The target was a SEC-C domain-containing protein from a Spirochaetales bacterium, possibly a single domain of the full protein. Its binding site consisted of helices and a short loop, with aromatic and aliphatic side chains set among charged and polar ones.

Target sequence: MERGRKQRLSWKVNLYKGLQRLSSHDPSGALKFFQIALEACPVSERKELARILYFTGITLRKIGLYDSAVKSWNAARRVCRSPLYSTYVKRFSNEYGMARQAHPELDDWRAFYSIQIGKYLKTKKSHSFGTLAEQDMIRDLIFDAWQELIRSGRLLGKTAKEKLKEFHNHEIIFPYFFVPETIAMSLGQVERQRQGMRLCPCGSGLPFHLCCGRRQGGWSALGGKL

Starting nanobody sequence: QVQLVESGGGLVQPGGSLRLSCAASRSISSFIYMGWYRQAPGKERESVASHFKGGRTYYADSVKGRFTISRDNAKNTVYLQMNSLKPEDTAVYYCTTHGMDSPPGSWGQGTQVTVSS

Modelled complex:
Amino acid sequence: MERGRKQRLSWKVNLYKGLQRLSSHDPSGALKFFQIALEACPVSERKELARILYFTGITLRKIGLYDSAVKSWNAARRVCRSPLYSTYVKRFSNEYGMARQAHPELDDWRAFYSIQIGKYLKTKKSHSFGTLAEQDMIRDLIFDAWQELIRSGRLLGKTAKEKLKEFHNHEIIFPYFFVPETIAMSLGQVERQRQGMRLCPCGSGLPFHLCCGRRQGGWSALGGKL
Amino acid sequence: QVQLVESGGGLVQPGGSLRLSCAASRSISSFIYMGWYRQAPGKERESVASHFKGGRTYYADSVKGRFTISRDNAKNTVYLQMNSLKPEDTAVYYCTTHGMDSPPGSWGQGTQVTVSS
């Protein structure tokens, strides 16, 4: 009895604290409280869960984590229908569920890049880049493949759904096949020391193993469906 | 975050020229996209010119042959050379950028261009 009542009060208290930090121009502080509220809020409280996700989205946008903000607003809309959440999704999201860009080709590129990065990282036990040099090399390879795809004309006249299917079906031969991991790991030790903490590539501000590397509960429940 | 500052706007007579500048707070050599947009009163914002990494450029039909987008990586600056200006070119002009793997693009605050006798 006491624990059920404390859990309900905990998520409401943390929602209130998050709102106070947000109004005090401390979005990084606010995000911490909203994450606690989101984890503690019962799934049956659909209106309040969506409300936490809505303010999480506002907070993420103020921090500059635009894709994460859009994912949070899309999640709010799925949890609870509201003209407010639909308006935010229409205004800030593209058809791939990512932050809308100035040019449609950029929206397509970012979707393609996200898919190909995901394919590459799944082939590694760590599910992460070992070095900045590895990340730069893989990014450049994906960009070269993108240039070839654009030049081919295969995307002309296609819908976002059809393009997404093309992106998923596109195969890239990644250089990890030709470069021993032991060499890459040696070079990566120096770069990891300079970087300090490695953040999740989704832009959440969390280490990967605490964000996109975990698909249960709070923040990771906001993950996209690319 | 990259900050963008547009400049070079002003009042000009029909047939005149202006060069808009967009100064970036950091290196633009890694950007996949640099673009100019404009918004006239009562109208939606529209793409004017786009410059993609690798050299591809795109222009709105209404400005083809009159406007030229360019970039100077050493100065971290993107330019829009506007020639043969017409009254319908009157608008606030915005610069925007996008990195290859960094956050979504940034926008400047805009610079007013007025083409009037």

Every structure and every effect on binding described here came from computation, not experiment. Residues are numbered sequentially along each chain, not by an antibody convention.

In the starting model, the binder's CDR1 and CDR2 loops covered target Leu106, Trp109 and Phe143, while CDR3 stretched from target Tyr66 to Arg139. Each round tested an edit on the baseline, the best design up to that point.

The first round changed phenylalanine 31 to leucine in CDR1, where the phenylalanine had no lasting contact with the target. This edit was predicted to favor binding, and it entered the baseline. Leucine made no lasting contact either, but binder Pro103 now rested against target Tyr66. Any benefit was probably indirect, perhaps arising from how the loops settled.

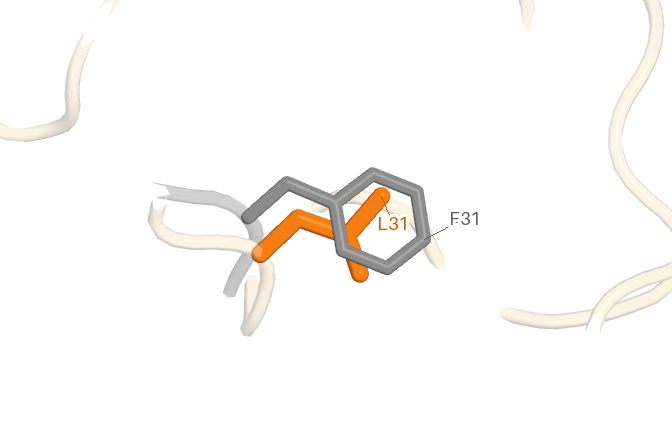
Phenylalanine 31 to leucine, with the old side chain in gray and the new in orange; target residues, blue in close-ups, are too distant to appear here. Only one of the repeated predictions is pictured each time, with dashes for its possible hydrogen bonds; the description keeps to bonds found in a majority of the models.

Round two changed aspartate 101 to asparagine in CDR3. The aspartate, initially paired with target Arg139, lay against target Leu199 in the model of this baseline. With the edit, the target was expected to find the binder a far looser partner, so aspartate stayed. The variant could not be placed reliably. Asparagine is similar in size but neutral, which suggests that the negative charge mattered, although the leucine contact would not explain why.

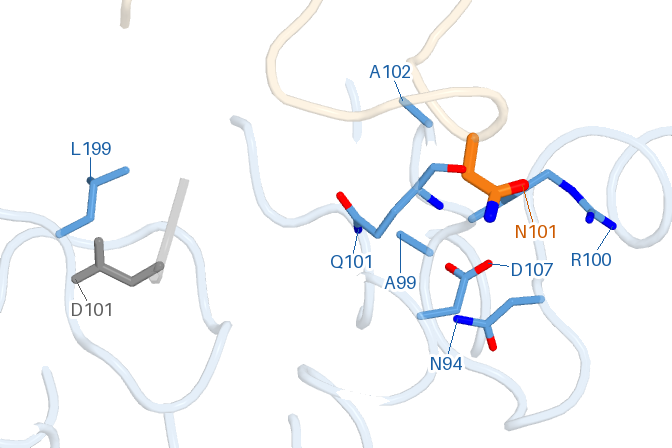
Aspartate 101 to asparagine, overlaid on the earlier pose, among target residues including Arg100, Gln101, Asp107 and Leu199.

Next came glycine 54 to glutamate in CDR2, where the glycine only grazed target Gln147. Under this edit, predicted binding was far worse, and glycine was retained. No dependable binding arrangement emerged. Glycine needs little room and allows backbone angles that other residues resist, and either property may have been needed here.

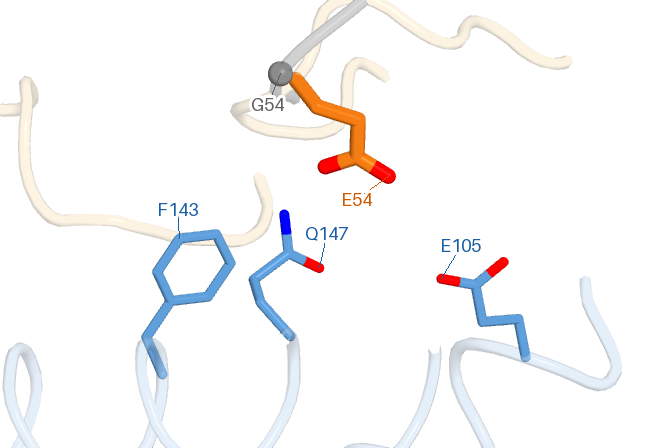
Glycine 54 to glutamate, with target Glu105, Phe143 and Gln147.

Round four changed histidine 98 to valine in CDR3. The histidine hydrogen-bonded to target Gln101 and leaned on that residue, Leu106 and Arg110. When valine was introduced, computed binding was greatly weakened, and the edit was dropped. The model gave no trustworthy placement. Valine is short and has no polar side-chain atoms, so losing the hydrogen bond was a plausible cause.

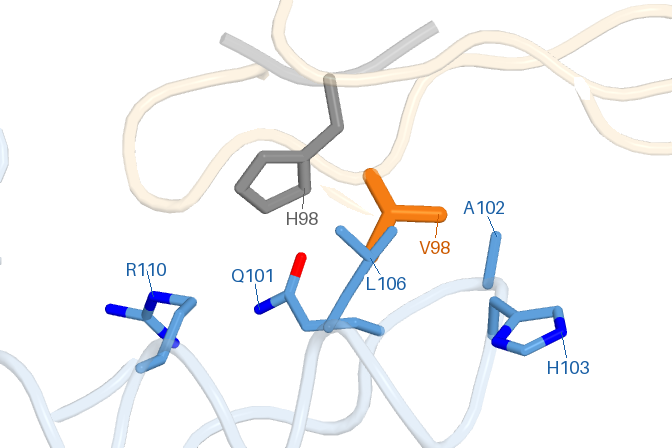
Histidine 98 to valine, overlaid on the earlier pose, near target Gln101, Leu106 and Arg110.

Round five changed histidine 98 to glutamine, starting from the same contacts with target Gln101, Leu106 and Arg110. This edit favored binding in the prediction and was carried forward. Glutamine kept the hydrogen bond to Gln101 and the contact with Leu106, while giving up Arg110. Its flexible amide may have supplied the same polar link with an easier fit than the ring.

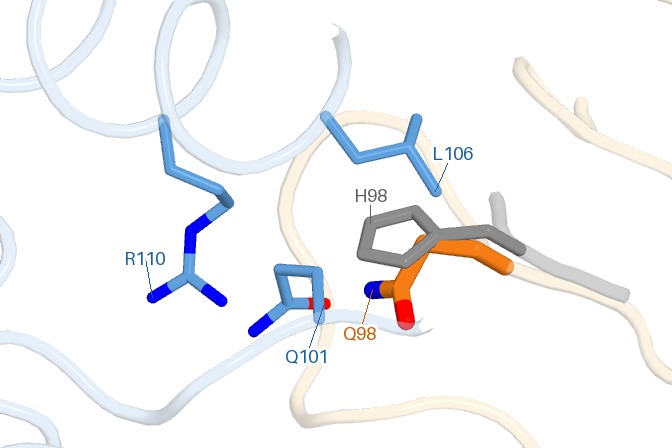
Histidine 98 to glutamine, beside target Gln101, Leu106 and Arg110.

The following round changed glutamine 98 to phenylalanine, replacing the amide that bonded to target Gln101 beside Leu106. The resulting binder was predicted to be a far looser partner, and glutamine remained. No convincing complex was obtained. Phenylalanine could in principle suit a neighboring leucine, but it is bulky and cannot make that hydrogen bond, so hydrophobic contact alone seemed insufficient.

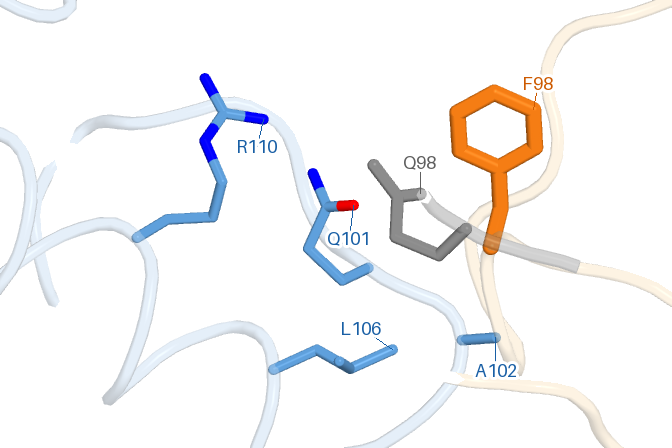
Glutamine 98 to phenylalanine, overlaid on the earlier pose, with target Gln101, Ala102, Leu106 and Arg110.

Round seven changed arginine 56 to asparagine in CDR2. The arginine formed a salt bridge with target Glu105 and lay along Ile150. Modelled binding was far worse, and the baseline stood. Asparagine only brushed Ile150, and the salt bridge was gone. It probably lacked both the charge and the reach to engage these two target residues together.

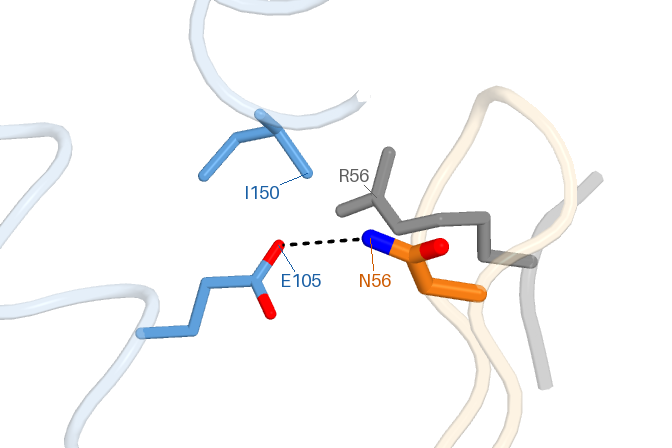
Arginine 56 to asparagine, with target Glu105 and Ile150.

Round eight changed glycine 54 to leucine, at the binder's faint contact with target Gln147. With leucine in place, predicted binding was sharply weakened, so it was not kept. The new side chain pressed against Gln147, but binder Asp101 lost its contact with target Tyr113. Added bulk in CDR2 may have disturbed the seating of CDR3, showing how a local gain can carry a cost elsewhere.

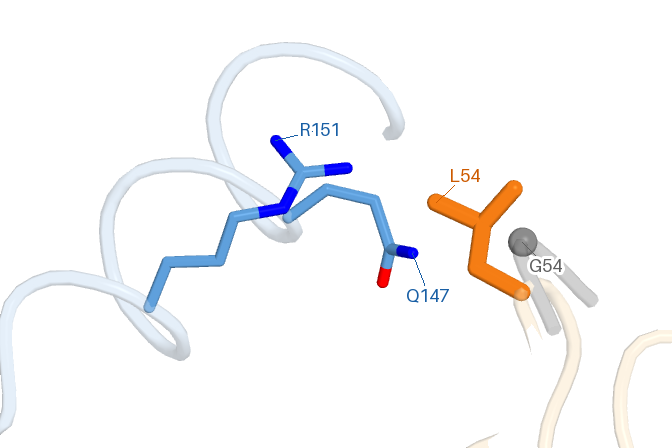
Glycine 54 to leucine, beside target Gln147 and Arg151.

The ninth round changed serine 50 to lysine in CDR2, where the serine was just within reach of target His103. The edit was computed to strongly disfavor binding and was discarded. The variant's position on the target was uncertain. A long, charged side chain may have been hard to accommodate in a space previously filled by a small one.

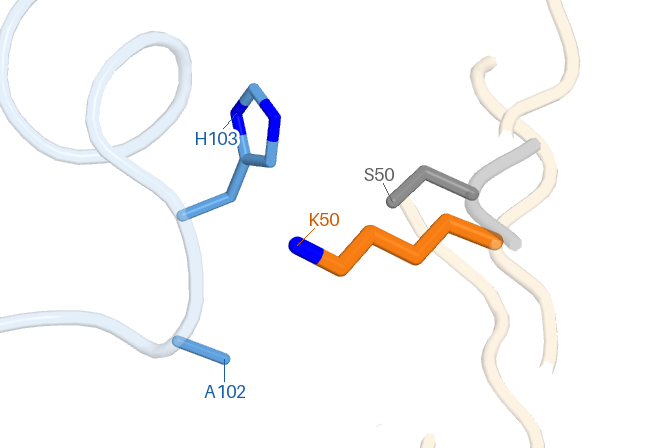
Serine 50 to lysine, near target Ala102 and His103.

Round ten changed proline 104 to arginine in CDR3. The proline sat against target Tyr66, Ala99 and Gln101. With arginine there, the target was expected to find the binder a tighter partner, and this became the baseline. Arginine kept the contact with Tyr66 and added a hydrogen bond to it, while the backbone of binder Pro103 gained a hydrogen bond to target Gln101. These links apparently outweighed the lost proline contacts and the nearby positive charge of target Arg61.

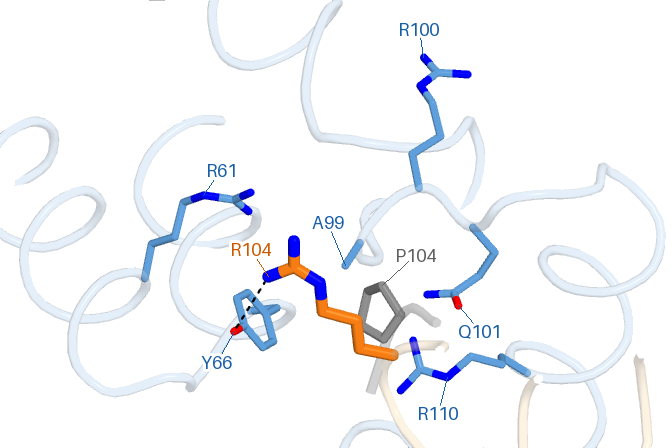
Proline 104 to arginine, among target residues including Arg61, Tyr66, Ala99 and Gln101.

The next edit was glycine 54 to asparagine, with the glycine still skimming target Gln147. Under this edit, computed binding was far worse, and glycine stayed. Asparagine made fuller contact with Gln147, but the binder shifted and its Asp101 lost the salt bridge to target Arg139. Charged, hydrophobic and neutral polar replacements had all fared poorly, pointing to a need for glycine's small size or backbone freedom.

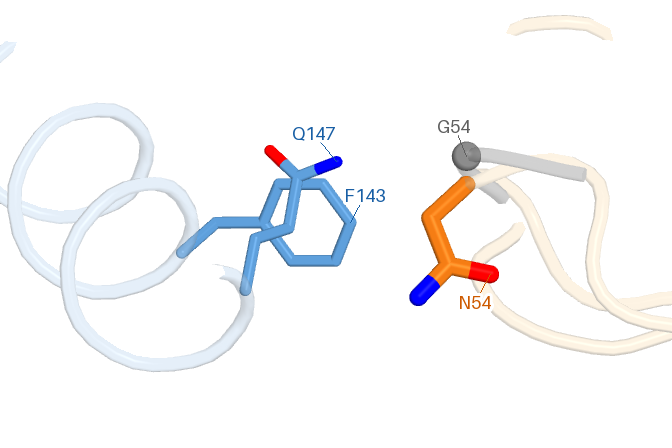
Glycine 54 to asparagine, with target Phe143 and Gln147.

Round twelve changed arginine 56 to serine, replacing the side chain that spanned target Glu105 and Ile150. When serine was introduced, binding was predicted to weaken greatly, so arginine was kept. Serine had no persistent target contact, and binder Ser102 lost its backbone hydrogen bond to target Arg110. As with asparagine, a short neutral residue seemed unable to stand in for a long positive one.

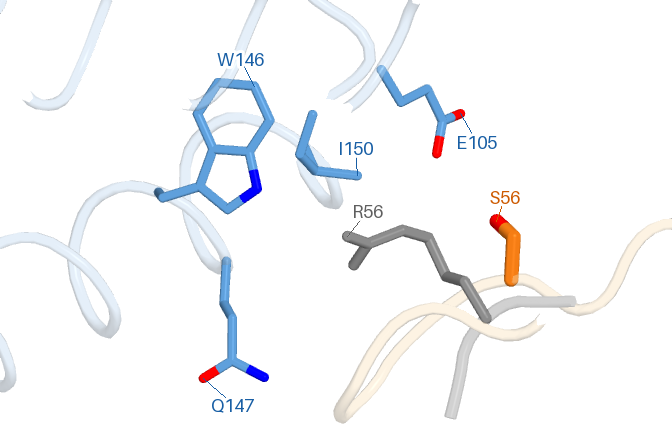
Arginine 56 to serine, with target Glu105, Trp146, Gln147 and Ile150.

Round thirteen changed isoleucine 32 to lysine in CDR1, where the isoleucine nestled against target Trp109 and Phe143. This edit strongly disfavored binding in the model and was set aside. No reliable pose was found. The likely difficulty was burying a charged group in an aromatic patch that had held a branched hydrocarbon.

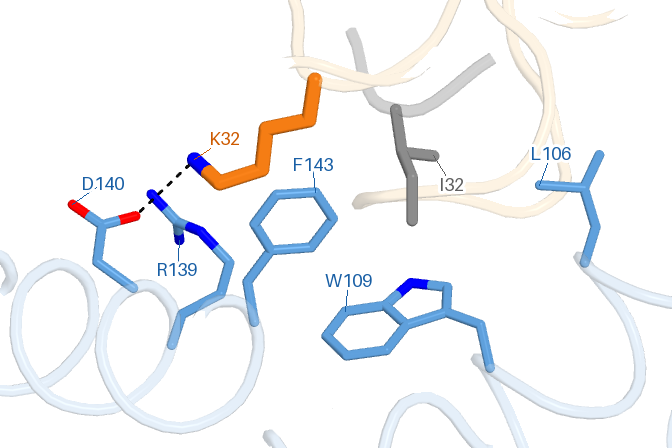
Isoleucine 32 to lysine, among target residues including Leu106, Trp109, Arg139 and Phe143.

Then came glutamine 98 to alanine, at the binder's contact with target Gln101 and Leu106. The target was predicted to find this variant a far looser partner, and the baseline was unchanged. The complex could not be modelled with confidence. Since alanine is small, crowding could not explain every loss at this position. The better-tolerated residues, histidine and glutamine, shared the ability to reach and hydrogen-bond to Gln101.

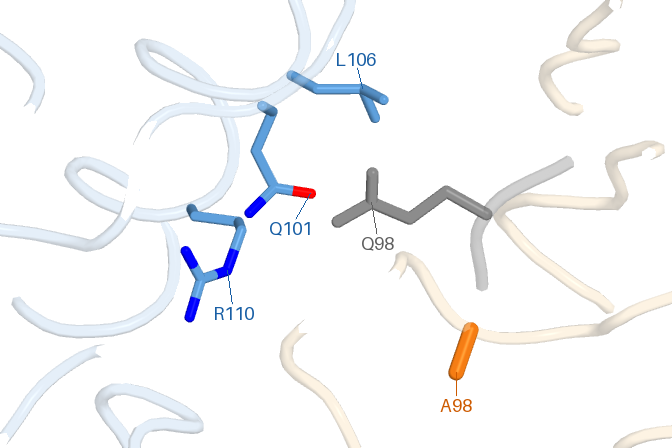
Glutamine 98 to alanine, with target Gln101, Leu106 and Arg110.

Round fifteen changed tyrosine 33 to leucine in CDR1. The tyrosine lay across target His103 and Leu106. Under this edit, modelled binding was much worse, and tyrosine was retained. Leucine touched only Leu106, while binder Arg56 lost contact with target Ile150 and binder Asp101 no longer nestled against target Arg139. The broad ring probably helped seat the binder in a way that a smaller aliphatic group could not.

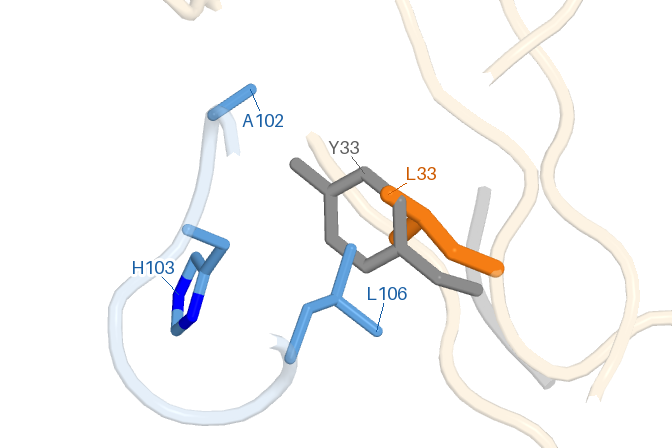
Tyrosine 33 to leucine, beside target Ala102, His103 and Leu106.

Round sixteen changed phenylalanine 52 to leucine in CDR2, where the ring contacted target His103, Glu105 and Leu106. Introducing leucine greatly weakened predicted binding, and the edit was rejected. Leucine held only Leu106, and the binder moved. Its Lys53 gained a salt bridge with target Asp140 and its Met100 met target Arg110. However, binder Tyr33 left target His103, binder Arg56 left target Ile150, and framework Tyr37 lost its hydrogen bond to the backbone of target Ala102. The ring seemed to support an orientation that the new contacts could not make up for.

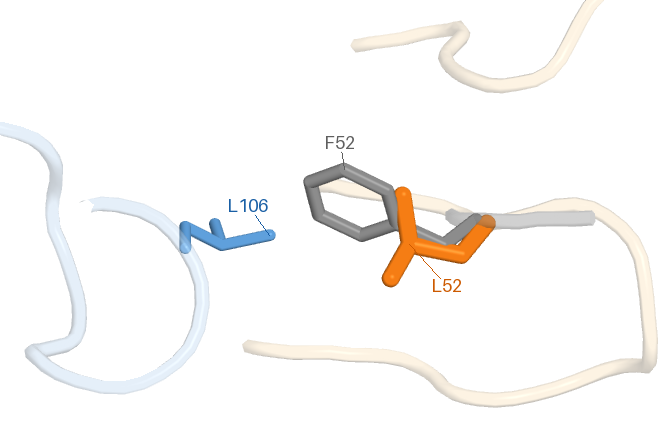
Phenylalanine 52 to leucine, with the earlier binder overlaid on the new pose, beside target Leu106.

Round seventeen changed serine 102 to isoleucine in CDR3, where the serine's backbone hydrogen-bonded to target Arg110. The edit was predicted to disfavor binding, though less severely than the other rejected edits, and serine stayed. Isoleucine made no stable target contact. Its branched side chain may have altered the loop's shape enough to break a bond made through the backbone.

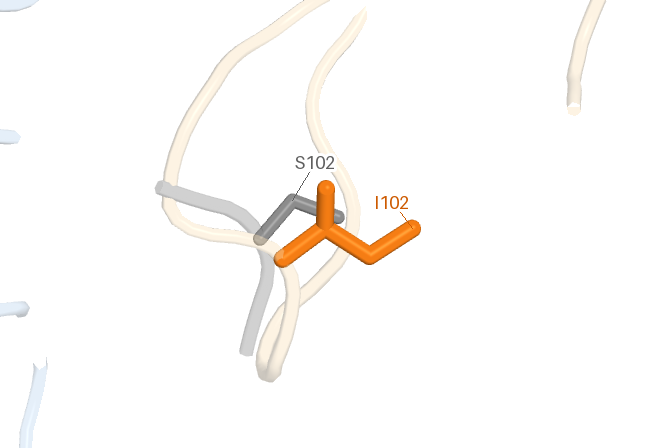
Serine 102 to isoleucine, with no target residue near enough to be shown.

The best design overall combined phenylalanine 31 to leucine, histidine 98 to glutamine and proline 104 to arginine. It was predicted to bind far better than the starting nanobody, with moderate confidence in the modelled interface.

Final nanobody sequence: QVQLVESGGGLVQPGGSLRLSCAASRSISSLIYMGWYRQAPGKERESVASHFKGGRTYYADSVKGRFTISRDNAKNTVYLQMNSLKPEDTAVYYCTTQGMDSPRGSWGQGTQVTVSS

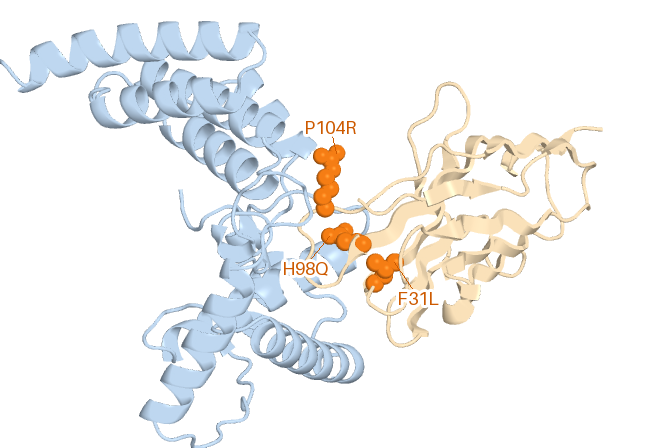
The whole final complex, with the target in pale blue, the binder in pale orange and the side chains changed from the start as orange spheres.

The predictions favored a binder that covered the target's hydrophobic surface, with a nonpolar Ile32 against target Trp109 and Phe143, and aromatic rings at binder positions 33 and 52 over target His103 and Leu106. Around that core, they favored a long positive side chain at 56 for target Glu105, glutamine at 98 for target Gln101, a negative charge at 101 near target Arg139, and arginine at 104 for target Tyr66. Leucine was preferred at binder position 31 without a direct contact to explain it. Binder Tyr37, Lys53, Tyr58, Met100, Pro103 and Trp107 also met the target, but were never varied.

The predictions argued against adding a side chain at binder Gly54, placing lysine at 32 or 50, trading the rings at 33 or 52 for leucine, or putting isoleucine at 102. They also disfavored removing the charge at 56 or 101, or giving position 98 a side chain unable to form a hydrogen bond.